A glycine in a β-strand, leaving a gap where a side chain would normally stand, is the most distinctive residue of this site on an ASCH domain protein from Actinomycetes. The binder is a helical minibinder of 93 residues. All structures and binding changes here are computed predictions, and none has been observed experimentally.

Target: MQTIGFHPDYLEPVRAGTKVTTVRYREDMVVGPAELVFDTQPTIALTGEVTGVRRTRLDELTDADARADGFADRDALIERLRTVHYPDLPDDADVTVVYFRADGPA

Starting binder: SRLRRLSSLFNQIGRLLDSGGNFDPRELLRVMRELYREVGKVDLNEQQAEQYRRFERGMRAVERYYRRNGYISLEVLREFKPIFLRLRYSFFG

Co-folded model of the target and the binder:
Amino acid sequence: MQTIGFHPDYLEPVRAGTKVTTVRYREDMVVGPAELVFDTQPTIALTGEVTGVRRTRLDELTDADARADGFADRDALIERLRTVHYPDLPDDADVTVVYFRADGPA
Amino acid sequence: SRLRRLSSLFNQIGRLLDSGGNFDPRELLRVMRELYREVGKVDLNEQQAEQYRRFERGMRAVERYYRRNGYISLEVLREFKPIFLRLRYSFFG
Repeated sequence: MQTIGFHPDYLEPVRAGTKVTTVRYREDMVVGPAELVFDTQPTIALTGEVTGVRRTRLDELTDADARADGFADRDALIERLRTVHYPDLPDDADVTVVYFRADGPA
Repeated sequence: SRLRRLSSLFNQIGRLLDSGGNFDPRELLRVMRELYREVGKVDLNEQQAEQYRRFERGMRAVERYYRRNGYISLEVLREFKPIFLRLRYSFFG
């Protein structure tokens, strides 16, 4: 079963159902069961499932993609990706939008 | 899971880096080396592999500083922290 690591800031939005995607750069995911591991103190893991995988480009992400990711708009999402996760992320980067469902504590 | 083990090590190092220098330097070095070993067991994607190489260089620089000086300065910790965080968040997106 694959594992997906999440920044601790994303635990509450994932639990609340306001974050239902994660955007990844150079990371492959497959549809199927997954353990969602949050880098909180202490670590929290949820069971879940990857329900879809969409390959696109960073410059093709939309405001709707950002809202599914738990951000107000595209600019907020891209700023977060660049400041926290991928400092040198090019505008034309190939990215993967990973759709998932969180079930409960693992 | 391996990601949970990595999370525990990242959390230990993060707490030490955020302590304002109030820690035994040998503890930081021990946990950095343990993290380095554990990350080295992972089949890293290209982005993770780049951050792993940068982390190794940073870790070795901290080790050399400690070996020469008997302590680790706040400036060295401040310079290391972003290198550490880039590795951390290559695993926790």

The binder's first helix and C-terminal tail lie against the target's Thr3, Gly5, Val37 and Asp39, while its third helix reaches the target's Arg26 and Tyr86. Each trial is compared with the working design, the best one so far.

The first trial, R15E, leaves predicted affinity about the same. Arginine and glutamate both only graze the target's Gln41, so the charge reversal in helix 1 has little to disturb.

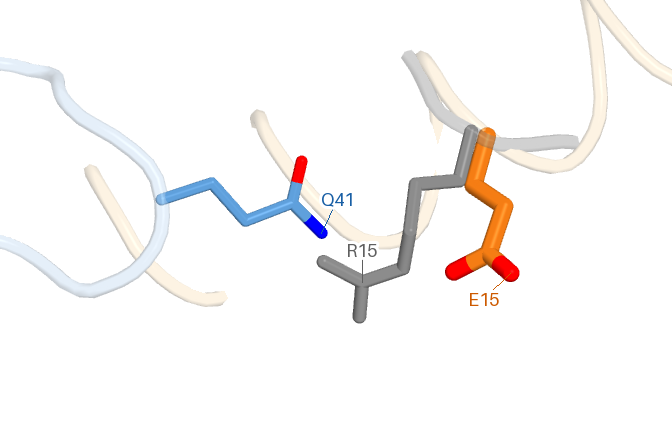
R15E beside target Gln41, with the old side chain gray, the new one orange and target residues blue. Each close-up shows one of several predicted models, with close polar atoms joined by dashes; the text goes by what most predictions agree on, which may be fewer bonds.

F91Y, in helix 4, gives a large predicted loss, and the complex can no longer be modelled reliably. Binder Phe91 hardly reaches target Gly5, so its contacts don't explain this. The added hydroxyl may upset the binder's own packing.

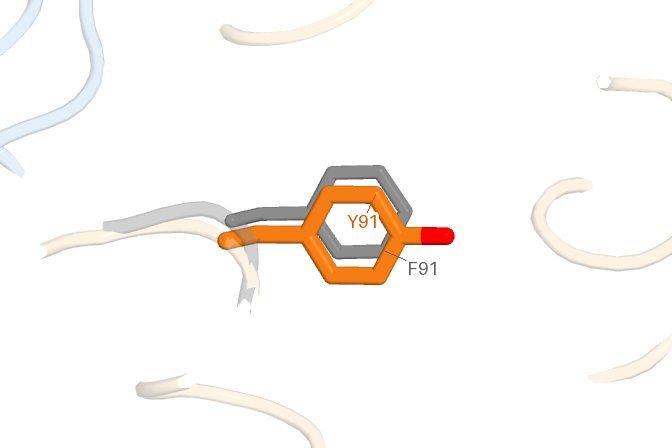
F91Y, with no target residue near enough to draw.

With N45V, predicted binding is essentially unchanged. This binder loop loses a hydrogen bond to the backbone of target Arg26, which valine cannot make. Binder Gln47 gains contact with target Tyr25, perhaps compensating.

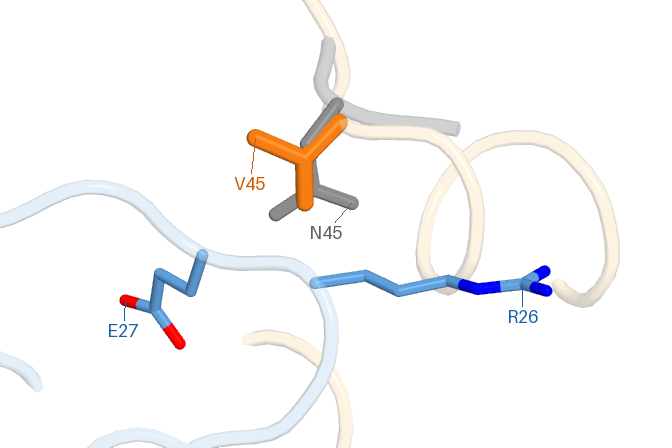
N45V near target Arg26 and Glu27.

R4M is also predicted to be neutral. Methionine gives up the salt bridge from helix 1 to target Glu35, but still rests on target Val37 and adds contact with Thr43.

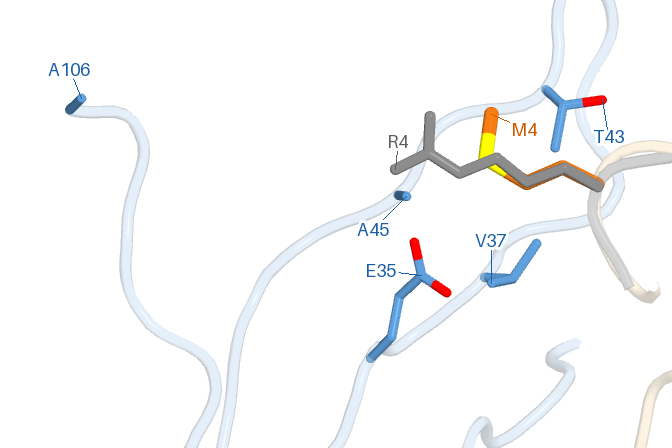
R4M with target Glu35, Val37, Thr43 and Ala45.

R4Q likewise makes no real difference to predicted affinity. Glutamine keeps only the contact with target Val37, suggesting that the salt bridge contributes little.

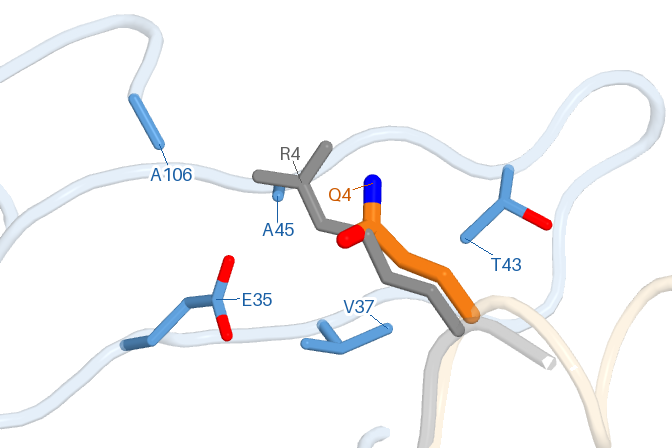
R4Q with target Glu35, Val37, Thr43 and Ala45.

F92H is expected to reduce affinity sharply. In the binder's tail, Phe92 covers target Gly5, Phe6, Val37 and Asp39, whereas the histidine variant has no trustworthy binding position. A smaller, polar ring probably suits this largely nonpolar patch poorly.

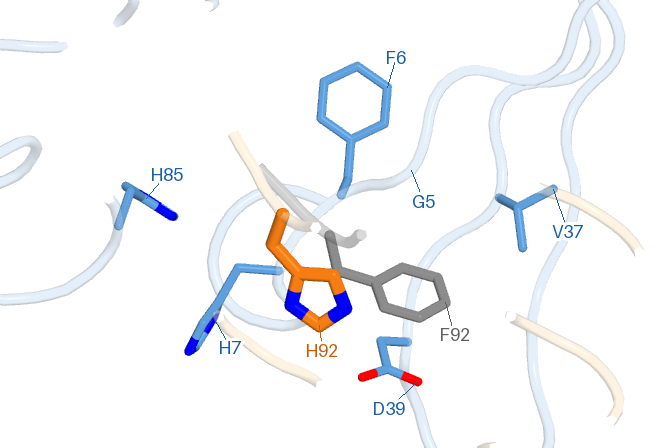
F92H among target Gly5, Phe6, His7, Val37 and Asp39.

L3Y/S7N/F92L brings a large predicted loss, again without a reliable complex. It alters the binder's packing on target Thr3 and Val37, its hydrogen bonds to Asp39 and Thr43, and the ring over Gly5 all at once, so no single substitution can be blamed.

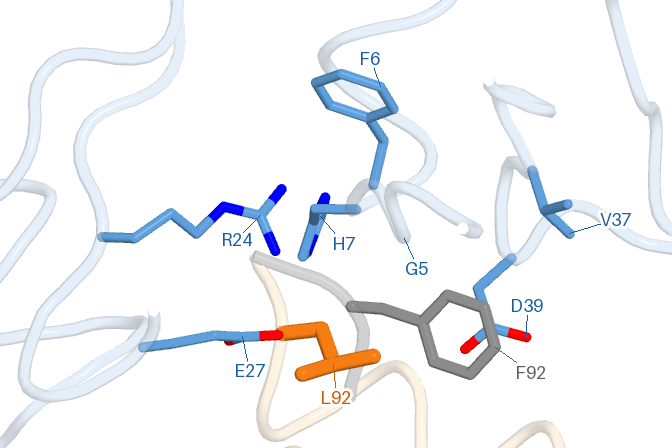
F92L near target Gly5, Phe6, Val37 and Asp39.

N11H/Q47Y/G93Q yields a predicted gain and becomes the working design. Binder His11 hydrogen-bonds to the backbone of target Asp39, where asparagine bonded to Thr40 and Gln41. Binder Tyr47 keeps the contact with target Tyr86, adds Tyr25 and bonds to the His85 backbone.

At the binder's C-terminus, Gln93 retains glycine's backbone bonds to target Gly5 and His7. Its new side chain lies against target Arg24, His85 and Tyr86 and hydrogen-bonds to Tyr86 and the Val23 backbone. Nearby, binder Glu50 gains a salt bridge to target Arg26. This trial cannot divide the credit among the substitutions.

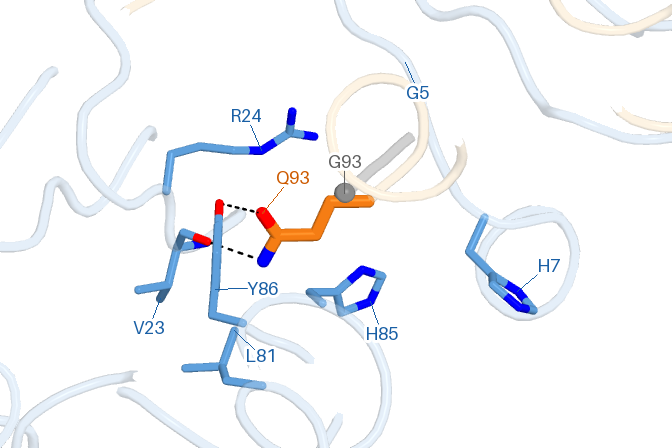
G93Q with target Gly5, His7, Val23, Arg24, His85 and Tyr86.

L3Y alone is expected to enhance affinity, and it is carried forward. Leucine touches target Thr3 and Val37, and tyrosine extends that contact to Gly5, plausibly because a flat ring can lie close over a residue with no side chain. Binder Arg15 also gains a hydrogen bond to target Gln41. The earlier triple containing L3Y therefore probably suffered from its other substitutions, although the background has since changed.

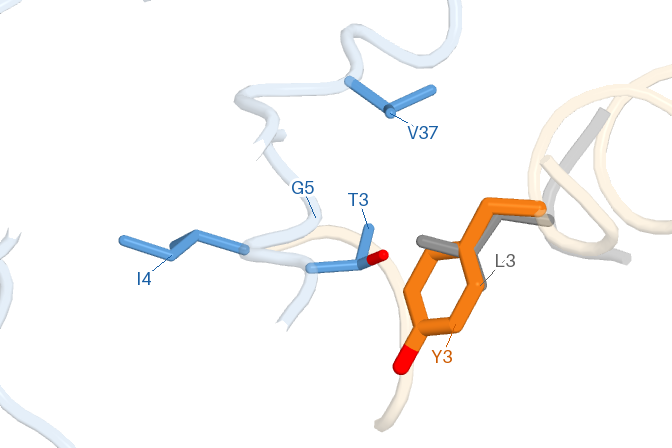
L3Y over target Thr3, Ile4, Gly5 and Val37.

S1N/S7I/R15S produces a predicted loss. Binder Asn1 picks up target Val37, but Ile7 can only lean on target Asp39 and Thr43, where serine made hydrogen bonds, and Ser15 lets go of Gln41. Binder Tyr3 also comes away from target Gly5 and Val37, hinting that helix 1 sits less snugly.

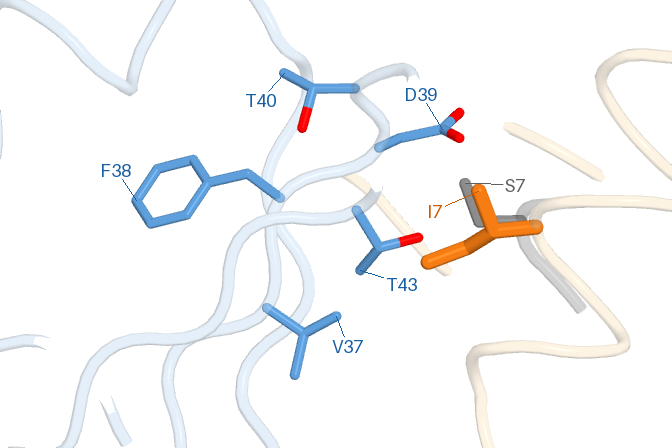
S7I beside target Val37, Asp39, Thr40 and Thr43.

For S1G/E46D/F91G the predicted loss is large, with no dependable bound structure. The trial shortens binder Glu46, which pairs with target Arg26, and removes the side chains of binder Ser1 and Phe91. Any of these could contribute, though position 91 has already looked sensitive.

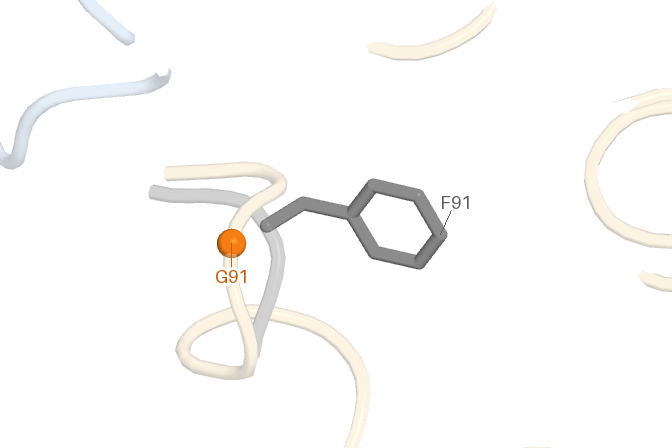
F91G, with the variant laid onto the earlier design's pose and no target residue near enough to draw.

E50D leaves predicted affinity level. The shorter acid in helix 3 still forms the salt bridge with target Arg26, whose flexible side chain can presumably adjust.

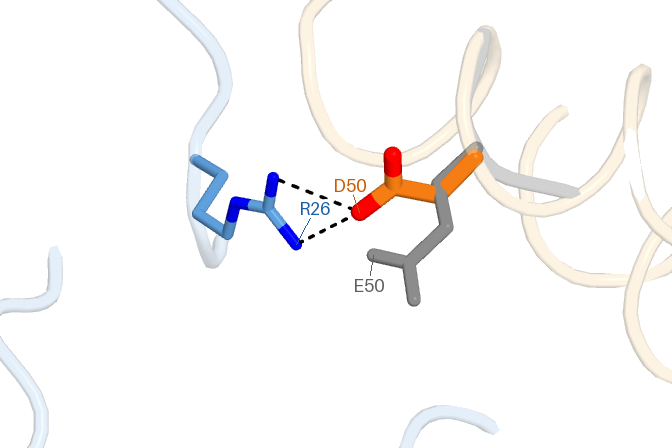
E50D facing target Arg26.

F91N is expected to reduce affinity greatly. Both residues merely brush the target around Gly5, but neighbouring binder Phe92 loses contact with target Val37. Taken with the tyrosine and glycine variants, this suggests that Phe91 works indirectly, holding the binder's tail in place.

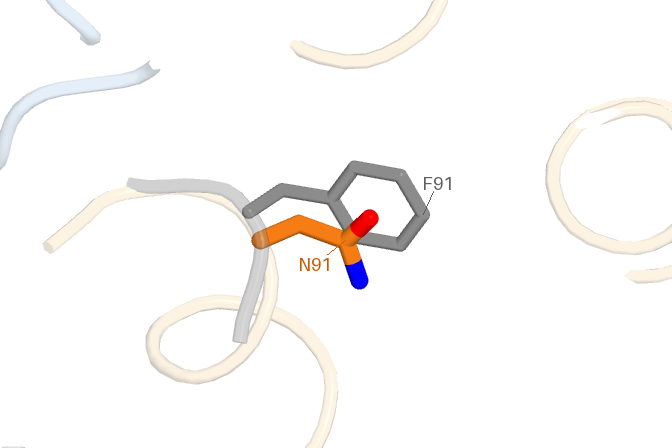
F91N, with no target residue close enough to show.

Reverting with Y47Q gives a predicted loss. Glutamine still touches target Tyr86 but loses Tyr25 and the bond to the His85 backbone. This isolates one member of the earlier N11H/Q47Y/G93Q set and supports a real contribution from binder Tyr47.

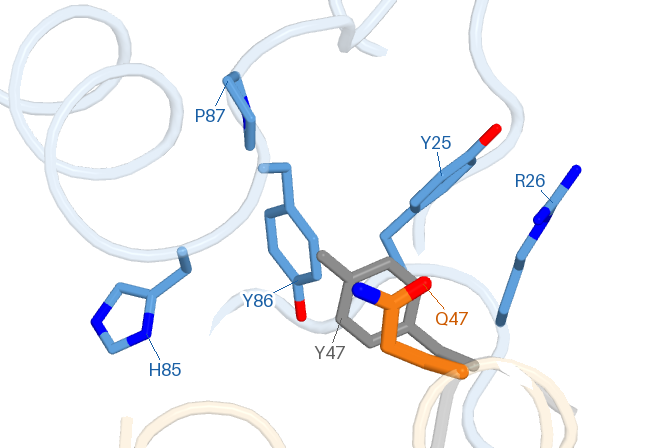
Y47Q with target Tyr25, Arg26, His85 and Tyr86.

Y89V has no appreciable predicted effect. In helix 4, tyrosine lies against target His7 and Val84, while valine touches His85 instead. Binder Gln93 gains a hydrogen bond to target Glu27, and the changes apparently balance.

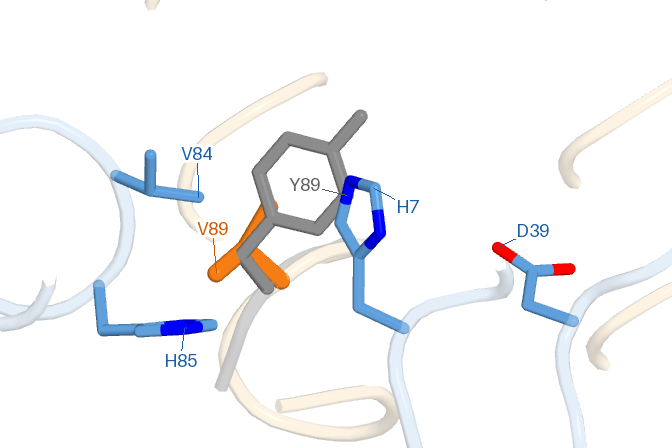
Y89V near target His7, Val84 and His85.

A large predicted loss follows F92N. Asparagine hydrogen-bonds to target Asp39 and, backbone to backbone, to His7, but no longer covers Gly5, Phe6 or Val37. Helix 1 also sheds contacts with target Thr3 and Thr43. New polar bonds seem a poor replacement for the ring's broad nonpolar surface.

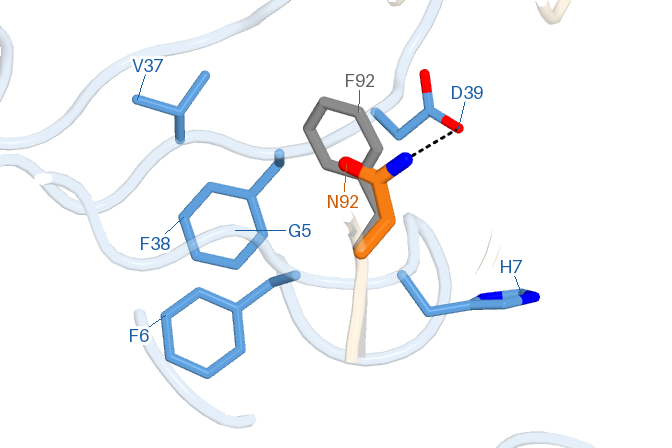
F92N among target Gly5, Phe6, His7, Val37 and Asp39.

S1D/Y3F/E50R is expected to reduce affinity substantially. Binder Phe3 keeps tyrosine's packing on target Thr3, Gly5 and Val37. However, binder Asp1 sits near the similarly charged target Glu35, and Arg50 loses the salt bridge to target Arg26. The charges are the likelier cause, though none of the substitutions is tested alone.

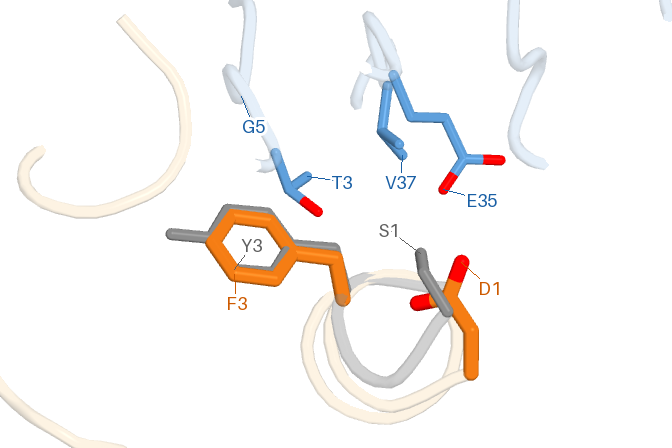
Y3F and S1D with target Thr3, Gly5, Glu35 and Val37.

Y47L/R88Q/F92S carries a large predicted loss. Binder Leu47 retains only target Tyr86, Gln88 exchanges a salt bridge to target Asp39 for a hydrogen bond, and Ser92 uncovers target Gly5 and Val37. Single substitutions at 47 and 92 have already been costly, so this says little about binder Arg88 itself.

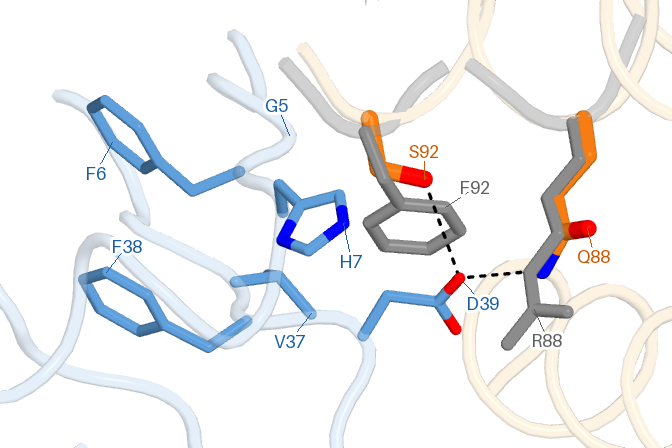
F92S and R88Q near target Gly5, Phe6, Val37 and Asp39.

N45S gives a predicted gain and is kept. Serine rests on target Glu27 just as asparagine does, so its own contacts don't explain the result. Next door, binder Glu46 gains a backbone-to-backbone bond with target Arg26, and binder Tyr89 gains a backbone bond to target His85. The small polar side chain may let the loop settle closer.

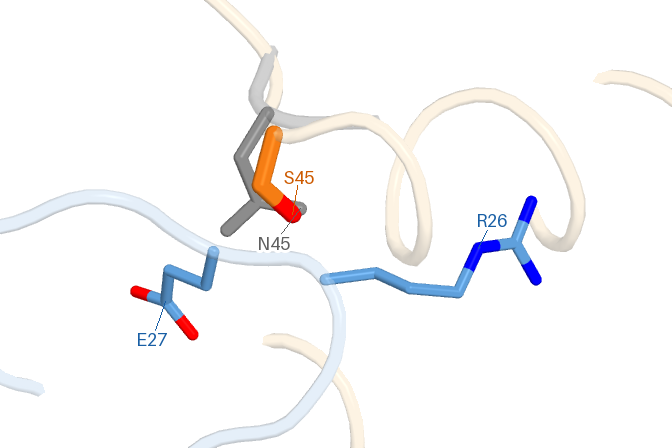
N45S beside target Arg26 and Glu27.

The best design overall is thus L3Y/N11H/N45S/Q47Y/G93Q, with a confidently modelled interface and a large predicted gain over the start.

Final binder: SRYRRLSSLFHQIGRLLDSGGNFDPRELLRVMRELYREVGKVDLSEYQAEQYRRFERGMRAVERYYRRNGYISLEVLREFKPIFLRLRYSFFQ

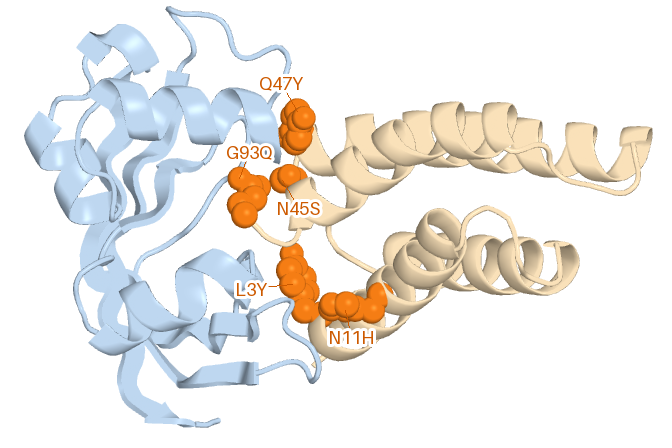
The final complex, with the target pale blue, the binder pale orange and the side chains that differ from the start as orange spheres.

For this target, the predictions favor aromatic cover over the strands around Gly5 and Val37, supplied by binder Tyr3 and Phe92, with Phe91 apparently supporting the tail. They also favor tyrosine at binder position 47, against target Tyr25 and Tyr86, and serine at 45.

Around those rings, the favored design uses polar partners, whose individual contributions are less certain. Binder Ser7, His11 and Arg88 meet target Asp39, acids at 46 and 50 meet target Arg26, and Gln93 reaches target His85 and Tyr86. Binder positions 4, 15 and 89 tolerate the single substitutions tried, and 50 accepts either acid.

The predictions argue most clearly against smaller or more polar residues at binder positions 91 and 92, and against giving up the tyrosine at 47. More tentatively, they discourage placing an acid beside target Glu35 or a base opposite target Arg26.